# An antibody Fv against a DUF7079 family protein

We start with an antibody Fv whose heavy chain (HC) and light chain (LC) sit across helices and loops of a DUF7079 family protein from Thiomonas sp. FB-6.

Target: MGTALSDERREDVWEALSDAFIDNEVHYEFIARRIVGVPVAELKEIFFTEVAPYCGQNLLTVIPPIWAGFDRQRLVENIRAMQARGRRCLLARWRMRCSMAFCRIHFRGIWARIEAELGKKMAAPYAEHSPDG

Starting design: VH: DVQLQESGPSLVKPSQTLSLTCSVTGDSDLVYLVSWIRKFPGNRLEYMGYVNIFGDTDYNPSLKSRISITRDTSKNQYYLDLNSVTTEDTATYYCANNKFGYWGQGTLVTVSA VL: DIVLTQSPATLSVTPGNSVSLSCRASQSVGNALHWYQQKSHESPRLLIKATSIRESGIPSRFSGSGSGTDFTLSINSVETEDFGMYFCQQLNQSPPTFGGGTKLEIK

Folding the sequences together gives this model.
Amino acid sequence: MGTALSDERREDVWEALSDAFIDNEVHYEFIARRIVGVPVAELKEIFFTEVAPYCGQNLLTVIPPIWAGFDRQRLVENIRAMQARGRRCLLARWRMRCSMAFCRIHFRGIWARIEAELGKKMAAPYAEHSPDG
Amino acid sequence: DVQLQESGPSLVKPSQTLSLTCSVTGDSDLVYLVSWIRKFPGNRLEYMGYVNIFGDTDYNPSLKSRISITRDTSKNQYYLDLNSVTTEDTATYYCANNKFGYWGQGTLVTVSA
Amino acid sequence: DIVLTQSPATLSVTPGNSVSLSCRASQSVGNALHWYQQKSHESPRLLIKATSIRESGIPSRFSGSGSGTDFTLSINSVETEDFGMYFCQQLNQSPPTFGGGTKLEIK
């Protein structure tokens, strides 16, 4: 029996990852800080299959801007709606698979920057307690 | 950080096509859309349009019959073609990323006989 | 197209004094109003986005306010590097449009 993220924790992860797609300066360190503790492989799948297909659309248009962040309630509702449409309709499921493939290619640089910050936070800070210091 | 740089001729004759290139360097994998903007003598700025990494475009209706914005993803280059220019197209031309956080240095294009 | 009218066209100020620059929209743009600085021979520099959010690296002496159709850029205690052109831009409705600019110059 495996452990899955609670609905609340998954929604927290969605909100954190969505900040990578805002029109403001992106602070990958702050994103990584909010999602530490979730296995990196799981975060990667959530990013490309759940968050990026919805949030990535913001990077492909000029209007409307999202400067302060995605609204959490709307974010959650829209991600779940996209998932539900894929369960009900074969054409929507096919479109979602195409969107995921696009996201893996074109947003991999965003993920790489988040992953690098996660790697920094998982490293043990041995130097902070050096006996010679 | 992303750097954008415009290049192309500084002088174009009326009725010809103005063709410019925007070259993107640095964190170019984070550039998903390039816009073109021009600044006329007298400091009036005009948004011209964009192209995104899908090749989708959106043009200012005032220009839509004359403008073409394209891209070459293998070169990280974005192109502006403006057909049938007149002296009223004399301006400094800029490219900018997504939501205008990064701009090129601008290139002055003079349309003159 | 949404027309943005900036006033005054030119504003002369002694360094150390404070100024306010106005931008009025022909129809509501919500909070999708942005401010740029452009110095001679430079490209535009984004200062304020979404009416009041300073871009990273922009000094706290710059602030924005307003809503709907009336917007203000405030510069508290103007410094010599602040002289140049200031433009507002709306991103509420396509096409994006810019104001005519305000020139901030030394008195």

Every structure and outcome here is computed, and none is confirmed by experiment. Numbering is sequential along each chain, and residues without an HC or LC label belong to the target.

On the helices, HC Asp27 and HC Asp29 form salt bridges with Arg113, while HC Leu30, HC Tyr32, HC Ile53 and HC Phe54 cover a largely hydrophobic surface including Leu59, Leu60, Phe102, Phe107 and Ile110. The heavy chain also reaches the loop residues Asp23, Thr61 and Val62. The light chain rests against Ile63, Pro65 and Trp67 and hydrogen bonds to Asn24 and Glu25. This is our first baseline, meaning the best design so far.

## Design 1: HC Tyr32→Phe / LC Asn92→Tyr

Do you estimate that HC Tyr32→Phe / LC Asn92→Tyr improves, impairs or maintains binding?

Result: It likely improves binding, by prediction, and both replacements enter the baseline.

HC Phe32 keeps the tyrosine's contacts with Leu59, Phe107 and Ile110, nonpolar neighbours that may suit a ring without a hydroxyl. LC position 92 only grazes Ile63, before and after. Since the replacements arrive together, this comparison credits neither alone.

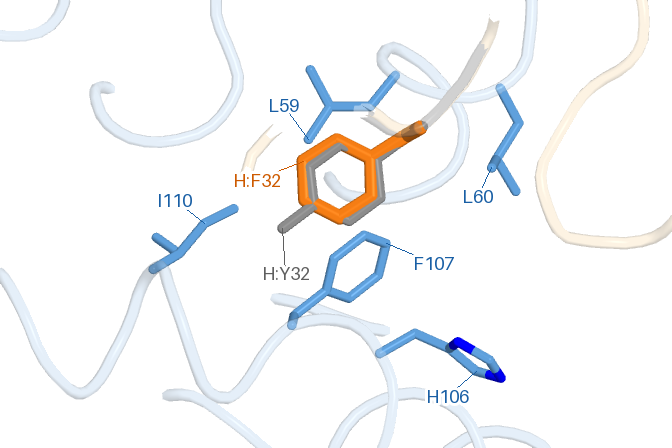
HC Tyr32→Phe, with the old side chain gray, the new one orange, and target residues including Leu59, Phe107 and Ile110 blue. Throughout, dashed lines are the polar contacts of just the one model drawn; a bond that most other predictions lack is treated as absent in the text.

## Design 2: HC Lys99→His / LC Ser94→Ala

Does HC Lys99→His / LC Ser94→Ala give the target a stronger predicted partner than the baseline?

Result: No, an equivalent one is predicted, so the baseline stays.

Histidine lies against Asp23 as lysine does, and alanine, like serine, hardly reaches Ile63. Neither replacement finds a new partner.

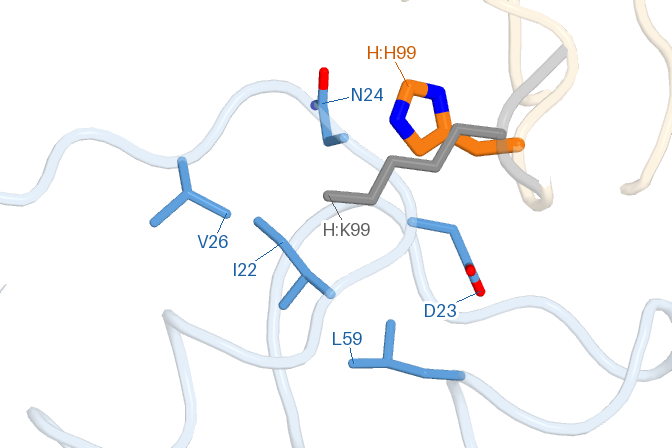
HC Lys99→His beside target Asp23, Asn24 and Leu59.

## Design 3: HC Asp29→Tyr

Weaker or stronger in the model: the binder with HC Asp29→Tyr?

Result: Weaker, as modelled, and the aspartate stays.

Tyrosine gives up the salt bridge to Arg113 and settles against Gly109. HC Asp27 loses its own bridge too, and HC Leu30 loses contact with Ile110 and Arg113. The negative charge therefore seems to help anchor this whole stretch of CDR-H1.

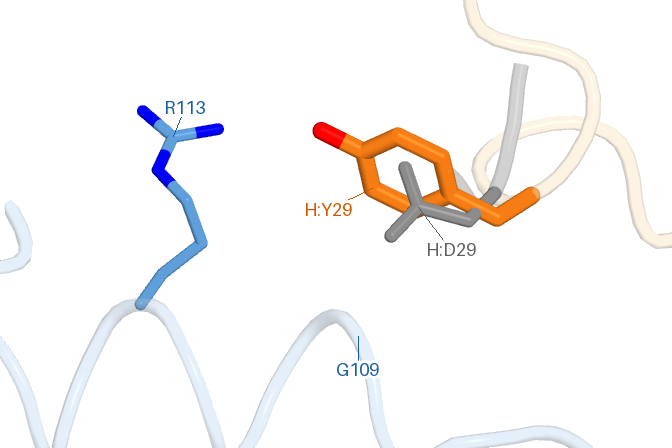
HC Asp29→Tyr with target Gly109 and Arg113.

## Design 4: LC Ser94→Ala

What is your verdict on LC Ser94→Ala: a help, a hindrance or neither for predicted binding?

Result: Neither, really, and the baseline is unchanged.

Both small side chains merely brush Ile63, suggesting that the serine hydroxyl does little at this edge of the interface.

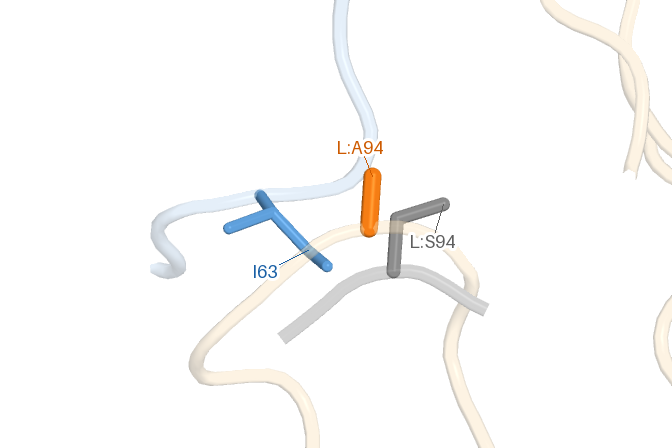
LC Ser94→Ala near target Ile63.

## Design 5: HC Lys99→His

What does HC Lys99→His alone do to binding?

Result: It leaves predicted binding about unchanged, and the baseline keeps lysine.

Contact with Asp23 persists, though LC Leu91 loses touch with Pro65. Histidine is usually neutral, so a full positive charge appears unnecessary here, even beside an aspartate.

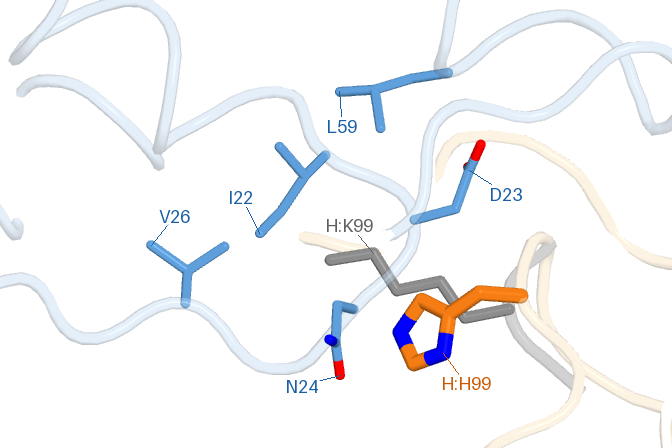
HC Lys99→His among target Ile22, Asp23, Asn24 and Val26.

## Design 6: HC Phe32→Tyr / LC Ala50→Arg

By your best estimate, does HC Phe32→Tyr / LC Ala50→Arg strengthen, weaken or preserve binding?

Result: It preserves binding, by the computed estimate. Neither replacement is kept.

The restored hydroxyl bonds to the backbone of His106, and arginine takes over alanine's contact with Trp67. Asn24 trades its hydrogen bond to LC Lys49 for bonds to HC Asn97 and the backbones of HC Lys99 and HC Gly101. Extra hydrogen bonds need not bring a gain, since polar groups must shed water to form them.

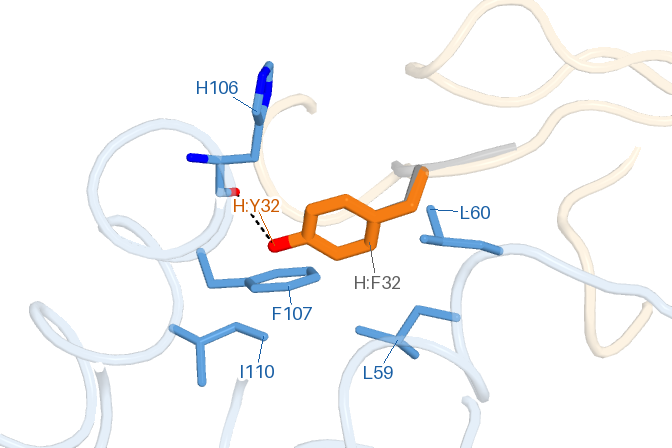
HC Phe32→Tyr beside target Leu59, His106, Phe107 and Ile110.

## Design 7: HC Phe32→Tyr / HC Lys99→His

Would you expect HC Phe32→Tyr / HC Lys99→His to improve, impair or maintain binding?

Result: It likely impairs binding, according to the prediction, and is dropped.

The contacts do not explain this. Tyrosine again bonds to the His106 backbone, histidine touches Asn24 as well as Asp23, LC Ile53 gains Ala68, and LC Leu91 gains Trp67. Because HC His99 alone makes little difference, tyrosine looks costly in this setting. In design 6, the accompanying arginine may offset such a cost.

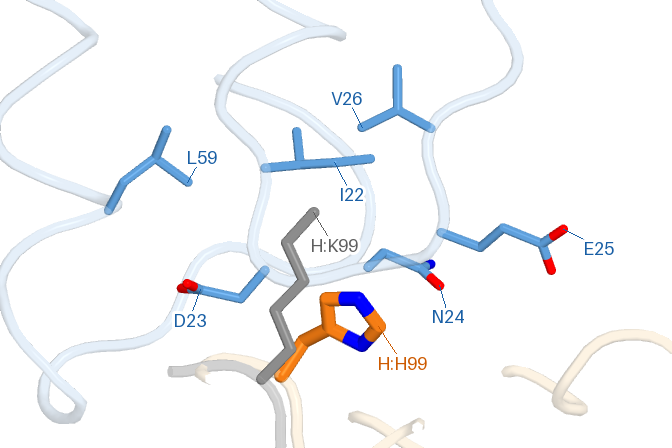
HC Lys99→His with target Asp23, Asn24 and Glu25.

## Design 8: HC Leu30→Ile / HC Leu33→Lys / HC Ile53→Met / HC Phe54→Leu

Does the target get a stronger predicted partner from HC Leu30→Ile / HC Leu33→Lys / HC Ile53→Met / HC Phe54→Leu?

Result: No, a weaker one is predicted, and the baseline stands.

HC Ile30 and HC Leu54 keep their predecessors' contacts, and HC Met53 adds Phe107. HC Lys33 loses leucine's contact with Leu60 but forms a salt bridge with Asp23 and hydrogen bonds to the backbones of Leu59 and Thr61. Burying a charge may cost more than these bonds repay, although the lysine is never tested alone.

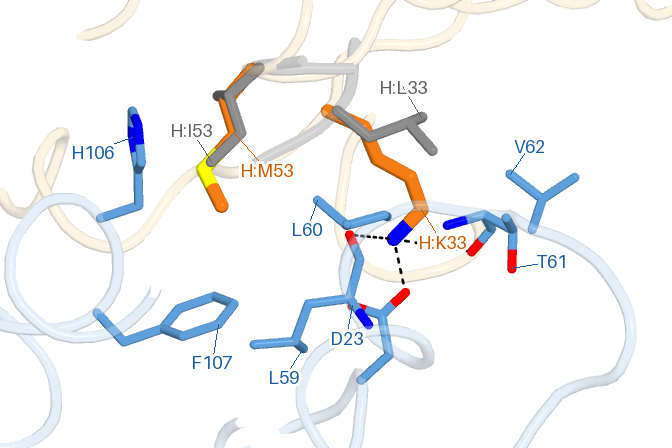
HC Leu33→Lys / HC Ile53→Met with target Asp23, Leu59, Leu60, Thr61 and Phe107.

## Design 9: HC Tyr50→His / HC Asn52→Ser

Weaker or stronger, as computed: the binder with HC Tyr50→His / HC Asn52→Ser?

Result: Neither, so we keep the baseline.

Histidine maintains tyrosine's contact with Val62. Serine loses asparagine's hydrogen bond to the Leu60 backbone and scarcely reaches that residue. The bond seems dispensable, unless the histidine compensates.

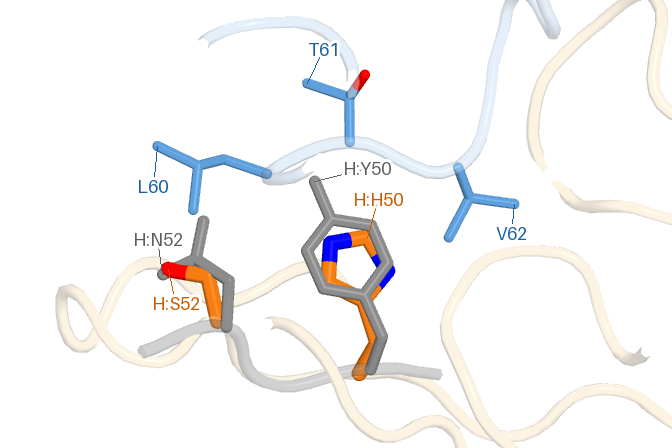
HC Tyr50→His / HC Asn52→Ser along target Leu60, Thr61 and Val62.

## Design 10: LC His34→Ile

Your verdict on LC His34→Ile: a help, a hindrance or neither?

Result: A help to predicted binding, and it joins the baseline.

Both side chains lie against Trp67, and a nonpolar isoleucine plausibly suits the broad indole ring better than a polar histidine does. The gain belongs to this replacement alone, and comes even though LC Leu91 loses contact with Ile63.

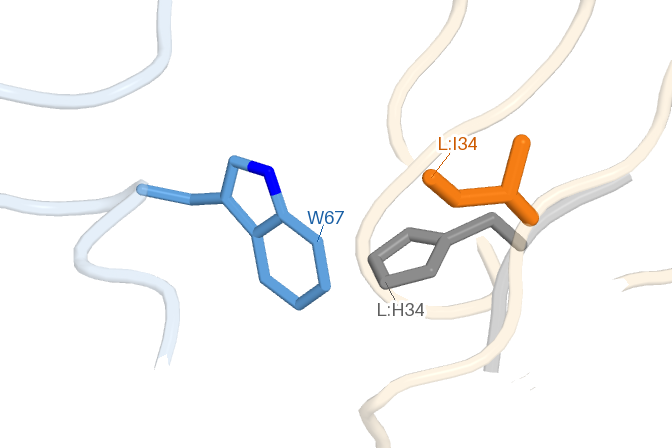
LC His34→Ile beside target Trp67.

## Design 11: HC Leu33→Phe / HC Lys99→Leu

What does HC Leu33→Phe / HC Lys99→Leu do to binding?

Result: It greatly impairs predicted binding and is discarded.

Phenylalanine adds Leu59 to the existing contacts with Leu60, Thr61 and Val62. HC Leu99 keeps Asp23 and reaches Val62 and Pro65, but lacks the hydrogen bond that the baseline's lysine makes to the Asn24 backbone. HC Tyr50 also loses Thr61. Crowding by the ring, or a greasy side chain beside charged Asp23, could be responsible.

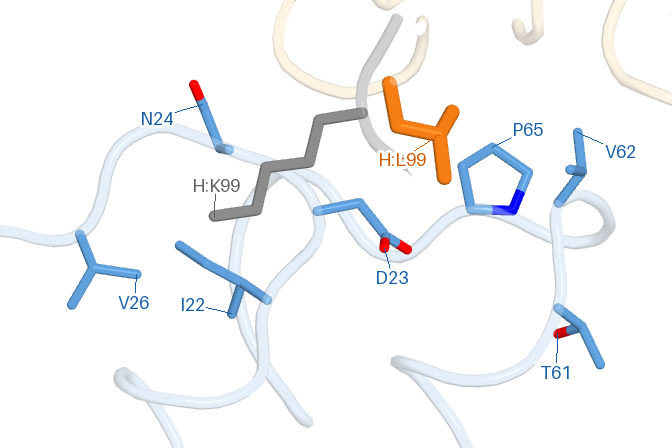
HC Lys99→Leu among target Asp23, Asn24, Val62 and Pro65.

## Design 12: HC Phe54→Leu / HC Lys99→His / LC Val29→Ile / LC Ile53→Leu

What is your best estimate: does HC Phe54→Leu / HC Lys99→His / LC Val29→Ile / LC Ile53→Leu strengthen, weaken or preserve binding?

Result: It strengthens binding, by the computed estimate, and all four replacements enter the baseline.

HC Leu54 still covers Leu60 and Phe102. HC His99 keeps Asp23 without the bond to Asn24, and HC Tyr50 loses Thr61. LC position 29 has no lasting target contact either way, while LC position 53 shifts its glancing touch from Asn24 to Trp67. These contacts give no clear reason for the gain.

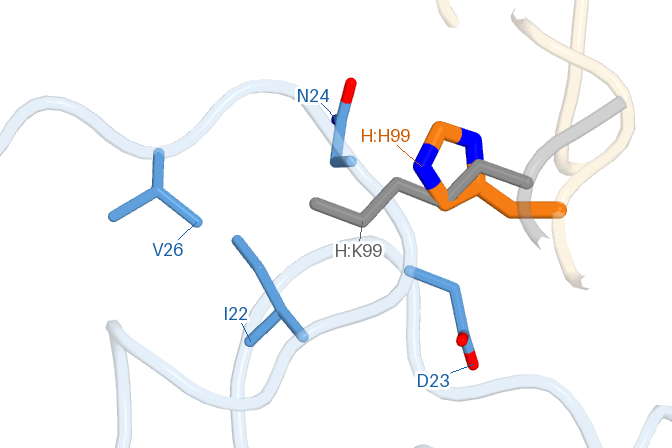
HC Lys99→His near target Ile22, Asp23, Asn24 and Val26.

## Design 13: HC Phe32→Trp / HC His99→Ser / LC Leu53→Val / LC Pro96→Leu

Do you estimate that HC Phe32→Trp / HC His99→Ser / LC Leu53→Val / LC Pro96→Leu improves, impairs or maintains binding?

Result: It likely impairs binding, with a large predicted loss. Nothing carries forward.

Tryptophan keeps phenylalanine's partners and bonds to the His106 backbone, serine stays against Asp23, and valine skims Asn24 instead of Trp67. LC Leu96 adds Val62 to proline's contact with Ile63. Tryptophan's bulk or the loss of proline's rigidity might matter, but the contacts identify no culprit.

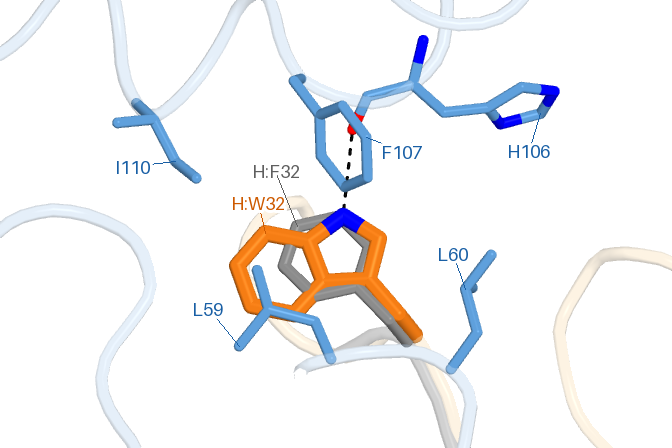
HC Phe32→Trp beside target Leu59, His106, Phe107 and Ile110.

## Design 14: HC His99→Phe

Could HC His99→Phe give the target a stronger predicted partner than the baseline?

Result: No, the modelled partner is weaker, and histidine stays.

Both rings meet Asp23, but phenylalanine offers a carboxylate no polar group. Since lysine and histidine perform alike, polarity seems to matter more here than charge or aromaticity.

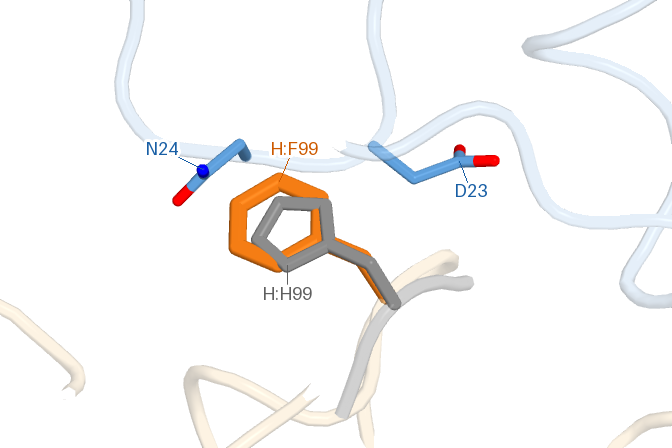
HC His99→Phe with target Asp23 and Asn24.

## Design 15: LC Tyr92→Trp

Weaker or stronger by prediction: the binder with LC Tyr92→Trp?

Result: Neither, and tyrosine remains.

The larger ring still only grazes Ile63, so its extra surface apparently goes unused.

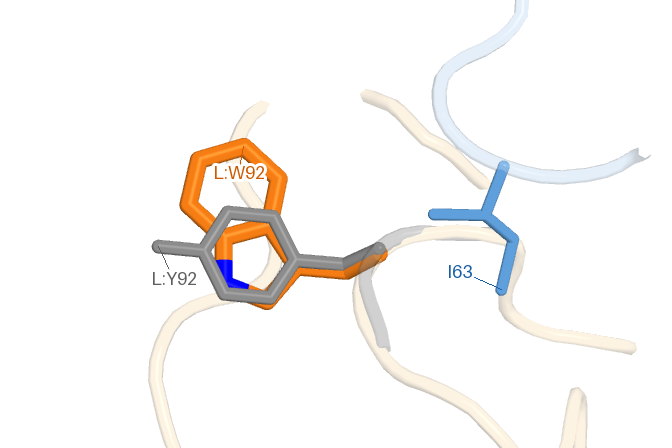
LC Tyr92→Trp near target Ile63.

## Design 16: LC Ser94→Asn

How do you judge LC Ser94→Asn: a help, a hindrance or neither for modelled binding?

Result: Neither, really, so serine stays.

Asparagine makes the same faint contact with Ile63 as serine and alanine, suggesting a tolerant position.

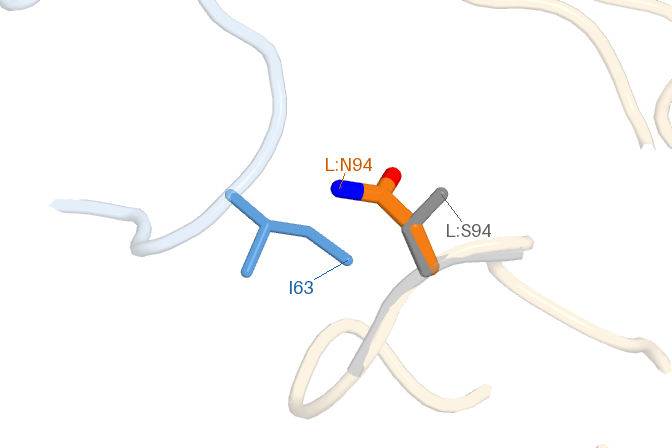
LC Ser94→Asn beside target Ile63.

## What this target wants

The best overall is design 12, with a confidently modelled interface and far better predicted binding than the start. It carries HC Tyr32→Phe / HC Phe54→Leu / HC Lys99→His / LC Val29→Ile / LC His34→Ile / LC Ile53→Leu / LC Asn92→Tyr.

Final design: VH: DVQLQESGPSLVKPSQTLSLTCSVTGDSDLVFLVSWIRKFPGNRLEYMGYVNILGDTDYNPSLKSRISITRDTSKNQYYLDLNSVTTEDTATYYCANNHFGYWGQGTLVTVSA VL: DIVLTQSPATLSVTPGNSVSLSCRASQSIGNALIWYQQKSHESPRLLIKATSLRESGIPSRFSGSGSGTDFTLSINSVETEDFGMYFCQQLYQSPPTFGGGTKLEIK

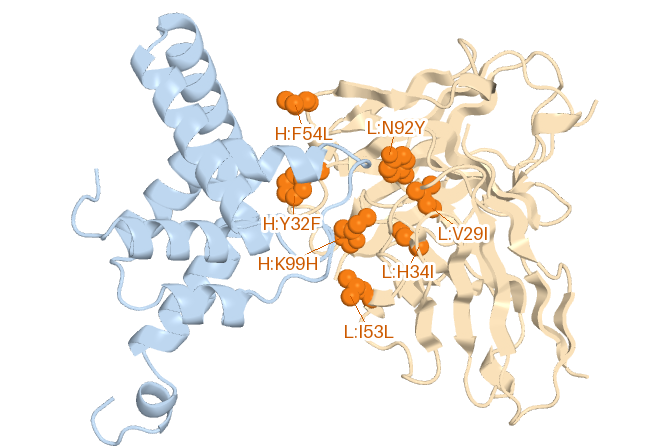
The final complex, with the target pale blue, the binder pale orange, and side chains that differ from the start as orange spheres.

The predictions favor nonpolar side chains on the target's hydrophobic surfaces, most clearly LC Ile34 against Trp67 and probably HC Phe32 against Leu59, Phe107 and Ile110. HC Leu33, HC Ile53, HC Leu54, HC Phe100, LC Leu91 and LC Pro96 extend that cover, though their individual contributions are untested.

At the polar sites, they favor aspartate at HC position 29, joining HC Asp27 at Arg113, and histidine or lysine at HC position 99 beside Asp23. LC Lys49 and LC Ser56 supply hydrogen bonds to Asn24 and Glu25, while LC positions 92 and 94 allow some variety.

The predictions argue against trading away the charge of HC Asp29 or making HC position 99 hydrophobic. Less certainly, because the evidence comes from combined replacements, they discourage charge or bulk at HC position 33, tryptophan at HC position 32 and leucine at LC position 96, even when these add contacts.